# Nanobody substitutions against a Comamonadaceae TIR domain-containing protein

Target, a TIR domain-containing protein from Comamonadaceae: MQTEDDPRIQLPEGSFDGRHAFDVHLRSAFAAAAQQNWREFVWSDPDFSDWPLGERSVIDALQAWASAGRQLVMVAQRFDVFEREHARFVHWRRMWGHIIDCRVCNGPGMPQVPSAIWTPSWFLHRIDIEHVRGVCGASPESRRAVRERIDECLRHAKPGFPTSTLGL

Starting nanobody: QVQLQESGGGLVQAGGSLRLSCAASGYTSRIVKMGWYRQAPGKEREFVAAIMENGRTEYADSVKGRFTISRDNAKNTVYLQMNSLKPEDTAVYYCAALALIGDDYKLYWGQGTQVTVSS

The site is largely helical. Target Trp92, Met95 and neighboring loop residue Trp96 offer hydrophobic surface, while Arg56, Asp60, Gln63 and Arg88 supply charged and polar groups.

All structures and binding effects here come from computation and await testing in the laboratory. Numbering is sequential along each chain, not by antibody convention. Each mutant is built from and compared with the current lead, initially the starting nanobody.

## Leucine 100 to phenylalanine

Problem: How does an aromatic ring fare at this CDR3 position?

Solution: The mutant ranks far lower. Leu100 rests against target Arg56, whereas phenylalanine leaves the complex without a reliable model. The ring may be too bulky here.

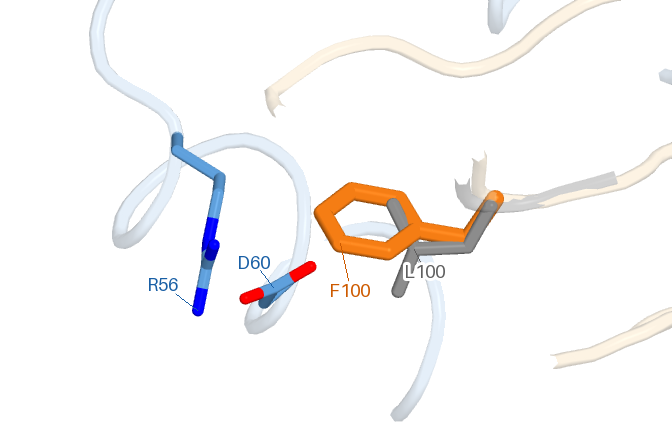
Leucine 100 to phenylalanine near target Arg56 and Asp60, with the old side chain gray, the new one orange and target residues blue. Only one of the repeated predictions is pictured each time, with dashes for its possible hydrogen bonds; only those that persist from model to model count as bonds in the text.

## Asparagine 54 to tyrosine

Problem: What follows from enlarging this CDR2 residue?

Solution: Tyrosine is predicted to impair binding severely. Asn54 only grazes target Ser67, and the mutant cannot be placed with confidence, so contacts leave the loss unexplained.

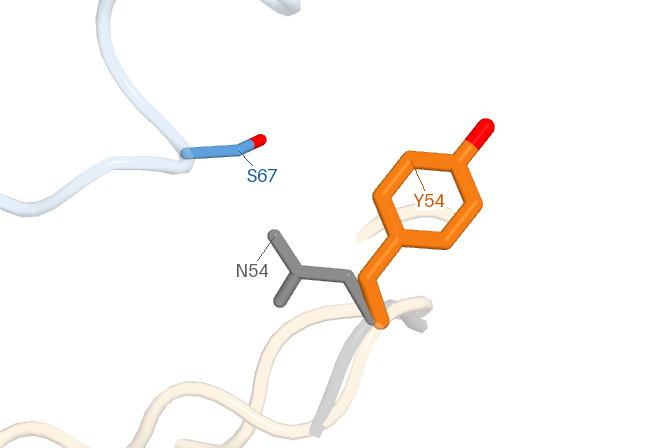
Asparagine 54 to tyrosine, overlaid on the lead's pose beside target Ser67.

## Methionine 34 to threonine

Problem: Does a smaller, polar residue suit this CDR1 position?

Solution: The mutant ranks higher and becomes the current lead. Both residues scarcely reach target Met95, so the benefit may arise within the nanobody itself.

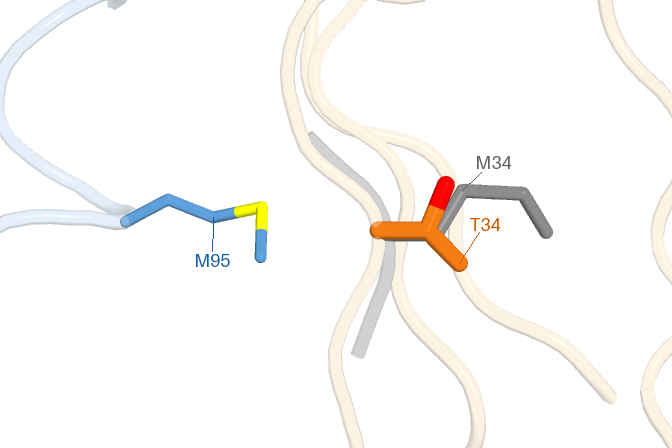
Methionine 34 to threonine beside target Met95.

## Arginine 56 to phenylalanine

Problem: What if the binder's own Arg56, in CDR2, turns aromatic?

Solution: Predicted binding is greatly impaired. The arginine hydrogen-bonds to the backbone of target Ser67 and contacts Ala68, though it lies near the target's positive Arg70. Phenylalanine yields no dependable pose; losing the hydrogen bond may outweigh any relief from repulsion.

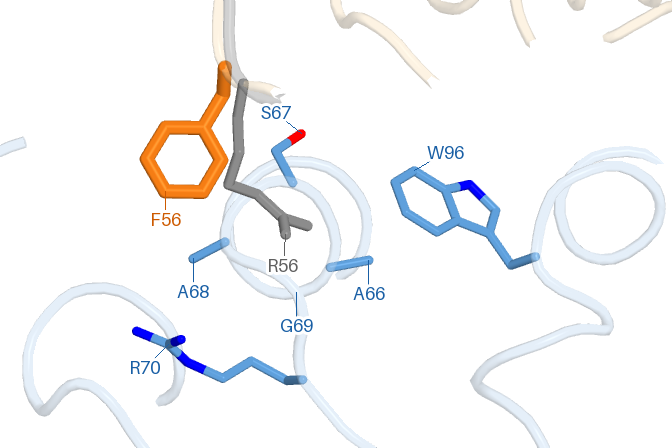
Binder arginine 56 to phenylalanine near target Ser67, Ala68 and Arg70.

## Lysine 33 to tryptophan

Problem: How does a large ring compare with lysine in CDR1?

Solution: It ranks much lower. Lys33 lies against target Met95 and Trp96 and hydrogen-bonds to the Met95 backbone. With tryptophan the binding arrangement becomes uncertain, perhaps because its rigid rings cannot fit where a flexible chain does.

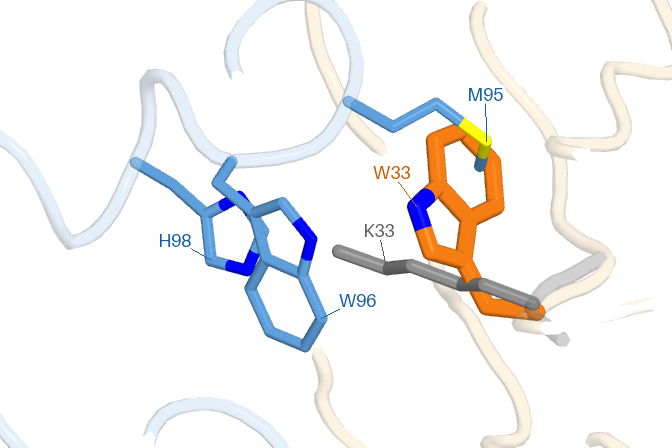
Lysine 33 to tryptophan, overlaid on the lead's pose near target Met95, Trp96 and His98.

## Lysine 33 to valine

Problem: What does a short, branched residue do at the same position?

Solution: Valine is predicted to improve binding and joins Thr34 in the current lead. It keeps contact with target Met95 and Trp96 but gives up the backbone hydrogen bond. Binder Arg56 and Glu58 also lose their packing against target Ala68 and His98, respectively. A compact, uncharged group apparently suits this hydrophobic patch well enough to compensate.

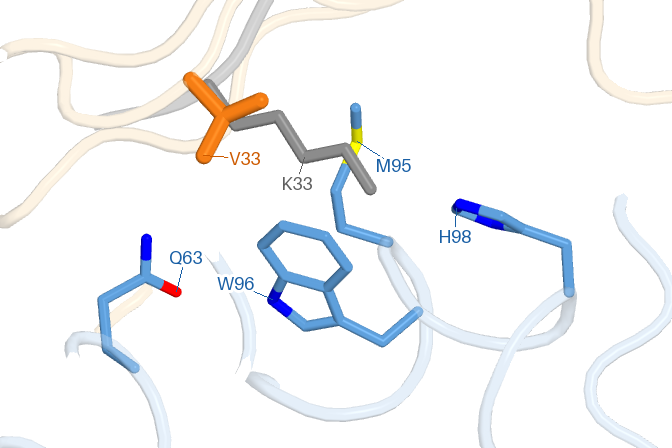
Lysine 33 to valine among target Gln63, Met95, Trp96 and His98.

## Valine 32 to leucine

Problem: Does an extra carbon matter at this CDR1 position?

Solution: The ranking is essentially unchanged, and Val32 stays. Leucine makes fuller contact with target Gln63, and binder Arg56 regains target Ala68, without evident benefit.

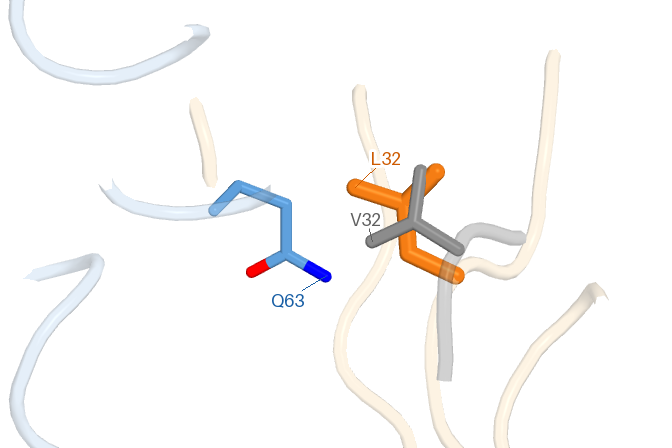
Valine 32 to leucine beside target Gln63.

## Tyrosine 105 to threonine

Problem: How does a smaller hydroxyl-bearing residue perform here in CDR3?

Solution: The substitution is predicted to impair binding sharply. Tyr105 nestles against target Ile59, Gln63 and Trp92 while hydrogen-bonding to Asp60. Threonine gives no trustworthy complex and is probably too short to span these partners.

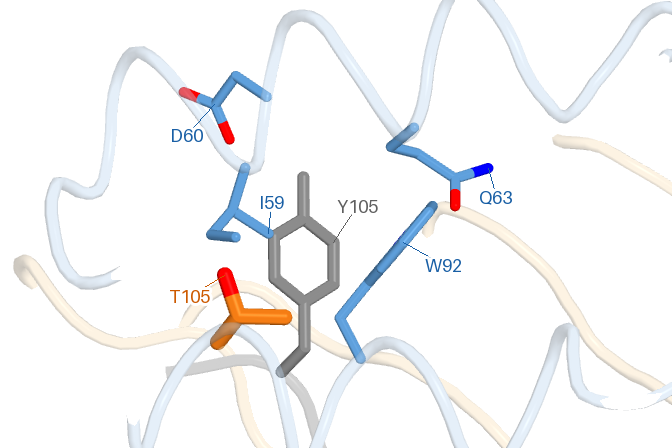
Tyrosine 105 to threonine among target Ile59, Asp60, Gln63 and Trp92.

## Leucine 98 to histidine

Problem: What is the effect of a polar ring at this CDR3 position?

Solution: The mutant ranks far below the current lead. Leu98 sits against target Met95. Histidine keeps that contact, adds Trp92 and hydrogen-bonds to the backbone of target His91, while binder Glu58 loses its hydrogen bond to target His98. Burying a polar ring in hydrophobic surroundings may cost more than the new contacts return.

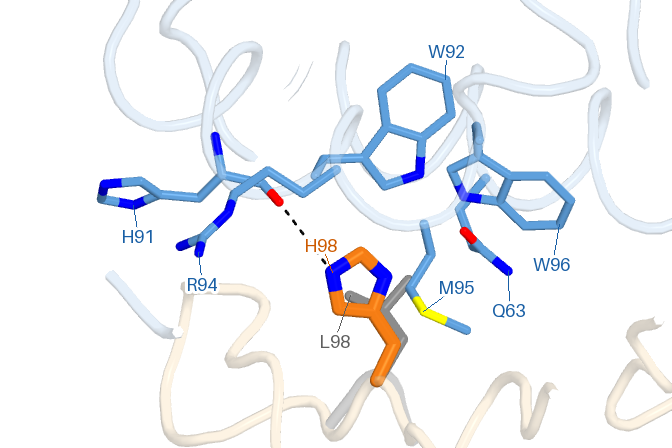
Binder leucine 98 to histidine near target His91, Trp92 and Met95.

## Valine 33 to glutamine

Problem: Does a neutral amide suit this CDR1 position?

Solution: Glutamine ranks much lower. It retains valine's contacts with target Met95 and Trp96 and adds a hydrogen bond to Gln63. That bond may not repay the cost of stripping water from the amide.

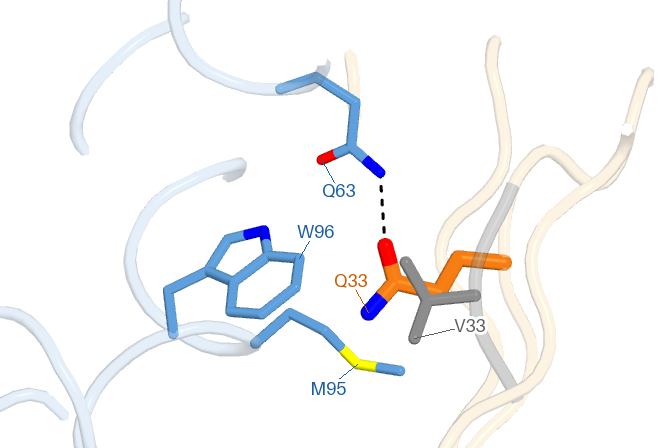
Valine 33 to glutamine near target Gln63, Met95 and Trp96.

## Leucine 100 to isoleucine

Problem: What happens when this CDR3 side chain branches differently?

Solution: Predicted binding holds steady, and Leu100 is retained. Both isomers lean on target Arg56, suggesting that an aliphatic group of this size is sufficient.

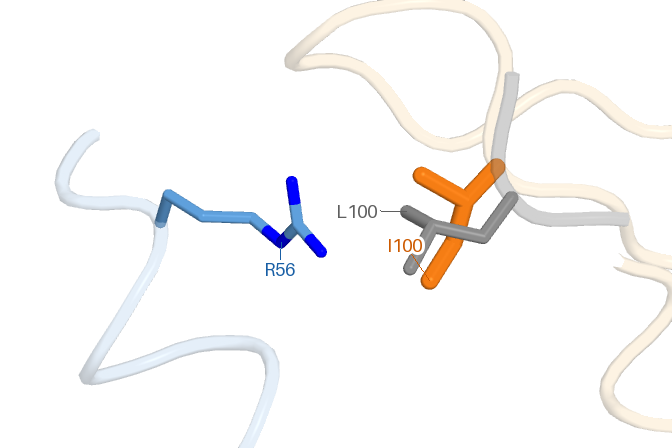
Leucine 100 to isoleucine beside target Arg56.

## Leucine 98 to phenylalanine

Problem: How does a nonpolar ring compare with this CDR3 leucine?

Solution: It is predicted to impair binding greatly. Phenylalanine touches target Trp92 as well as Met95, but hydrogen bonds from binder Glu58 to target His98 and from binder Gly102 to target Arg56 disappear. Binder Tyr105 also loses target Gln63. The ring seems to push the surrounding interface out of register.

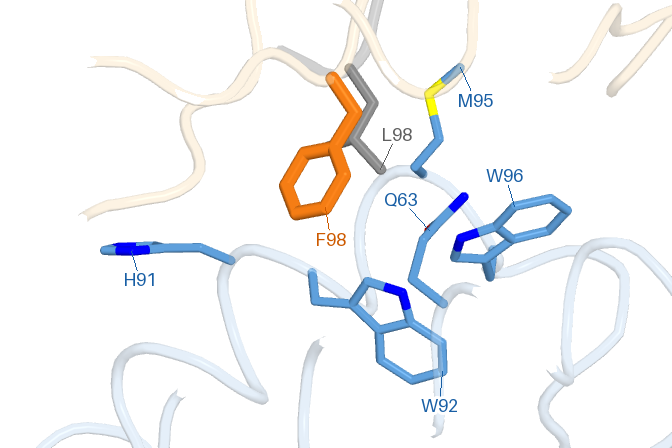
Leucine 98 to phenylalanine near target Gln63, Trp92 and Met95.

## Leucine 98 to tyrosine

Problem: And if that ring carries a hydroxyl?

Solution: This mutant also ranks far lower. Leucine's contact with target Met95 gives way to an uncertain pose. All three rings fare poorly despite differing polarity, which points to shape as a shared difficulty.

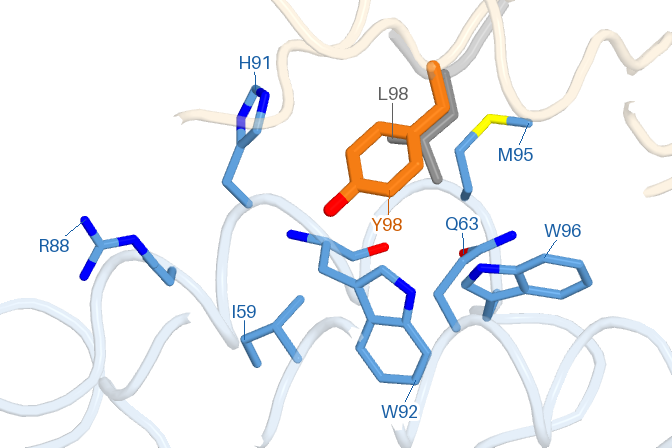
Leucine 98 to tyrosine near target His91, Trp92, Met95 and Trp96.

## Aspartate 104 to threonine

Problem: What does removing this CDR3 charge do?

Solution: The mutant ranks about level with the current lead, which keeps Asp104. A salt bridge to target Arg88 is replaced by glancing contact with Arg88 and His91. Meanwhile, binder Arg56 gains a hydrogen bond to the target's Ser67 backbone and contact with Ala68. The bridge may be dispensable, or its loss offset.

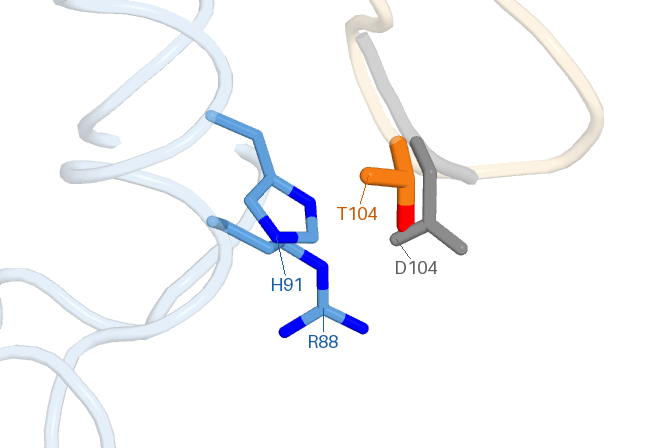
Aspartate 104 to threonine near target Arg88 and His91.

## Aspartate 103 to threonine

Problem: How does the same substitution play out one residue earlier?

Solution: Here it is predicted to impair binding. Asp103 forms a salt bridge with target Arg56 and uses its backbone to hydrogen-bond to target Arg88. Threonine keeps that bond and adds another to Arg88, but loses the bridge. Binder Arg56 again picks up target Ser67 and Ala68, so charge appears to matter more at 103 than at 104.

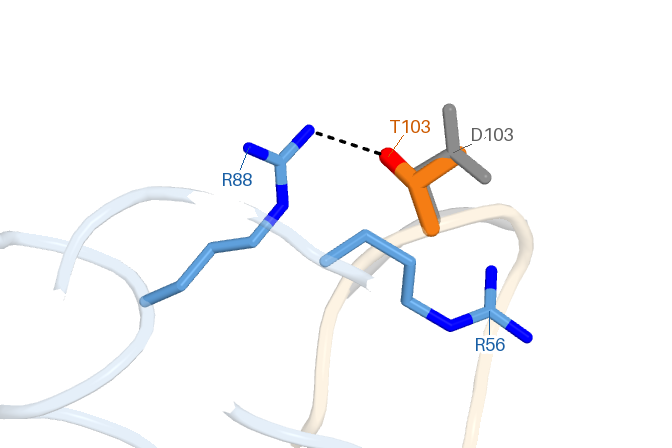
Aspartate 103 to threonine near target Arg56 and Arg88.

## Leucine 107 to tyrosine

Problem: How does an aromatic residue fare late in CDR3?

Solution: The ranking hardly moves, and Leu107 remains. Either side chain lies against target Arg94 and Met95, suggesting room for a ring but no reward for it.

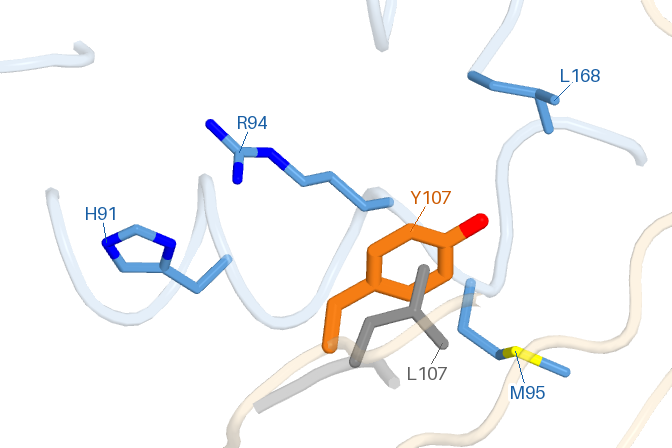
Leucine 107 to tyrosine near target His91, Arg94, Met95 and Leu168.

## Valine 32 to alanine

Problem: What comes of trimming this CDR1 side chain?

Solution: Alanine ranks lower. Both residues merely brush target Gln63, and binder Arg56 gains target Ala68, so contacts do not explain the decline. Valine's bulk may help support the loop.

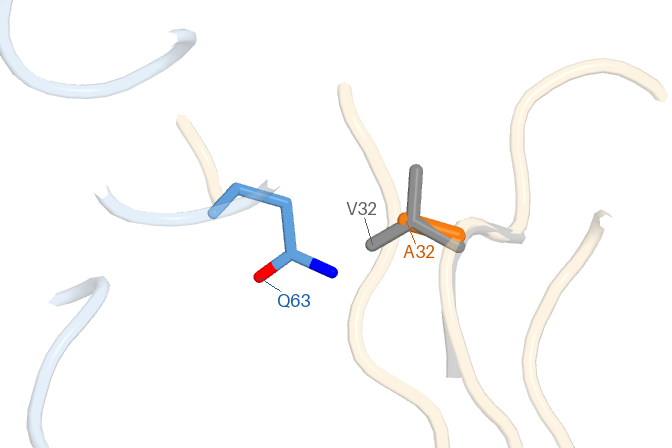
Valine 32 to alanine beside target Gln63.

## Lysine 106 to isoleucine

Problem: What if this CDR3 residue goes from charged to hydrophobic?

Solution: The substitution is predicted to improve binding and enters the current lead. Lys106 has no consistent target partner, and isoleucine only skims target His91. Contacts explain little, though removing positive charge near an arginine-rich surface, or steadying the loop, could help.

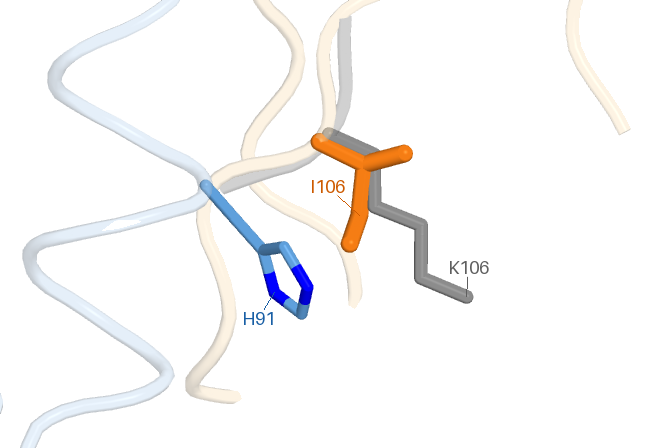
Lysine 106 to isoleucine beside target His91.

## The final design and what the predictions favor

The best design combines lysine 33 to valine, methionine 34 to threonine and lysine 106 to isoleucine. It ranks far higher than the start, and its interface is modelled with confidence.

Final nanobody: QVQLQESGGGLVQAGGSLRLSCAASGYTSRIVVTGWYRQAPGKEREFVAAIMENGRTEYADSVKGRFTISRDNAKNTVYLQMNSLKPEDTAVYYCAALALIGDDYILYWGQGTQVTVSS

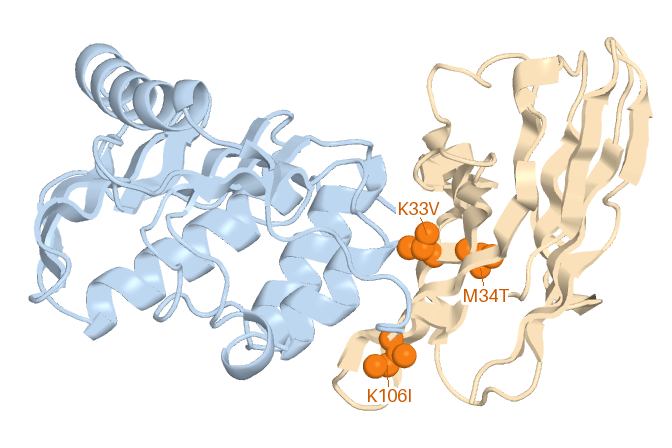
The final complex, with the target pale blue, the binder pale orange and side chains that differ from the start as orange spheres.

The predictions favor compact aliphatic residues on the target's hydrophobic patch: binder Val33 against Met95 and Trp96, and binder Leu98 against Trp92 and Met95. Beside them, they favor Tyr105, which pairs broad packing with a hydrogen bond to target Asp60. Target Arg56 is best met by aspartate at binder position 103 and leucine or isoleucine at 100.

With little direct contact, binder Thr34 and Ile106 are also preferred, as is valine or leucine at 32. Position 104 tolerates threonine, and 107 tolerates tyrosine.

The predictions disfavor rings at binder positions 33, 54, 56, 98 and 100, glutamine at 33, alanine at 32, and threonine at 103 or 105. On this surface, an added hydrogen bond appears to count for less than a side chain of suitable size, shape and charge.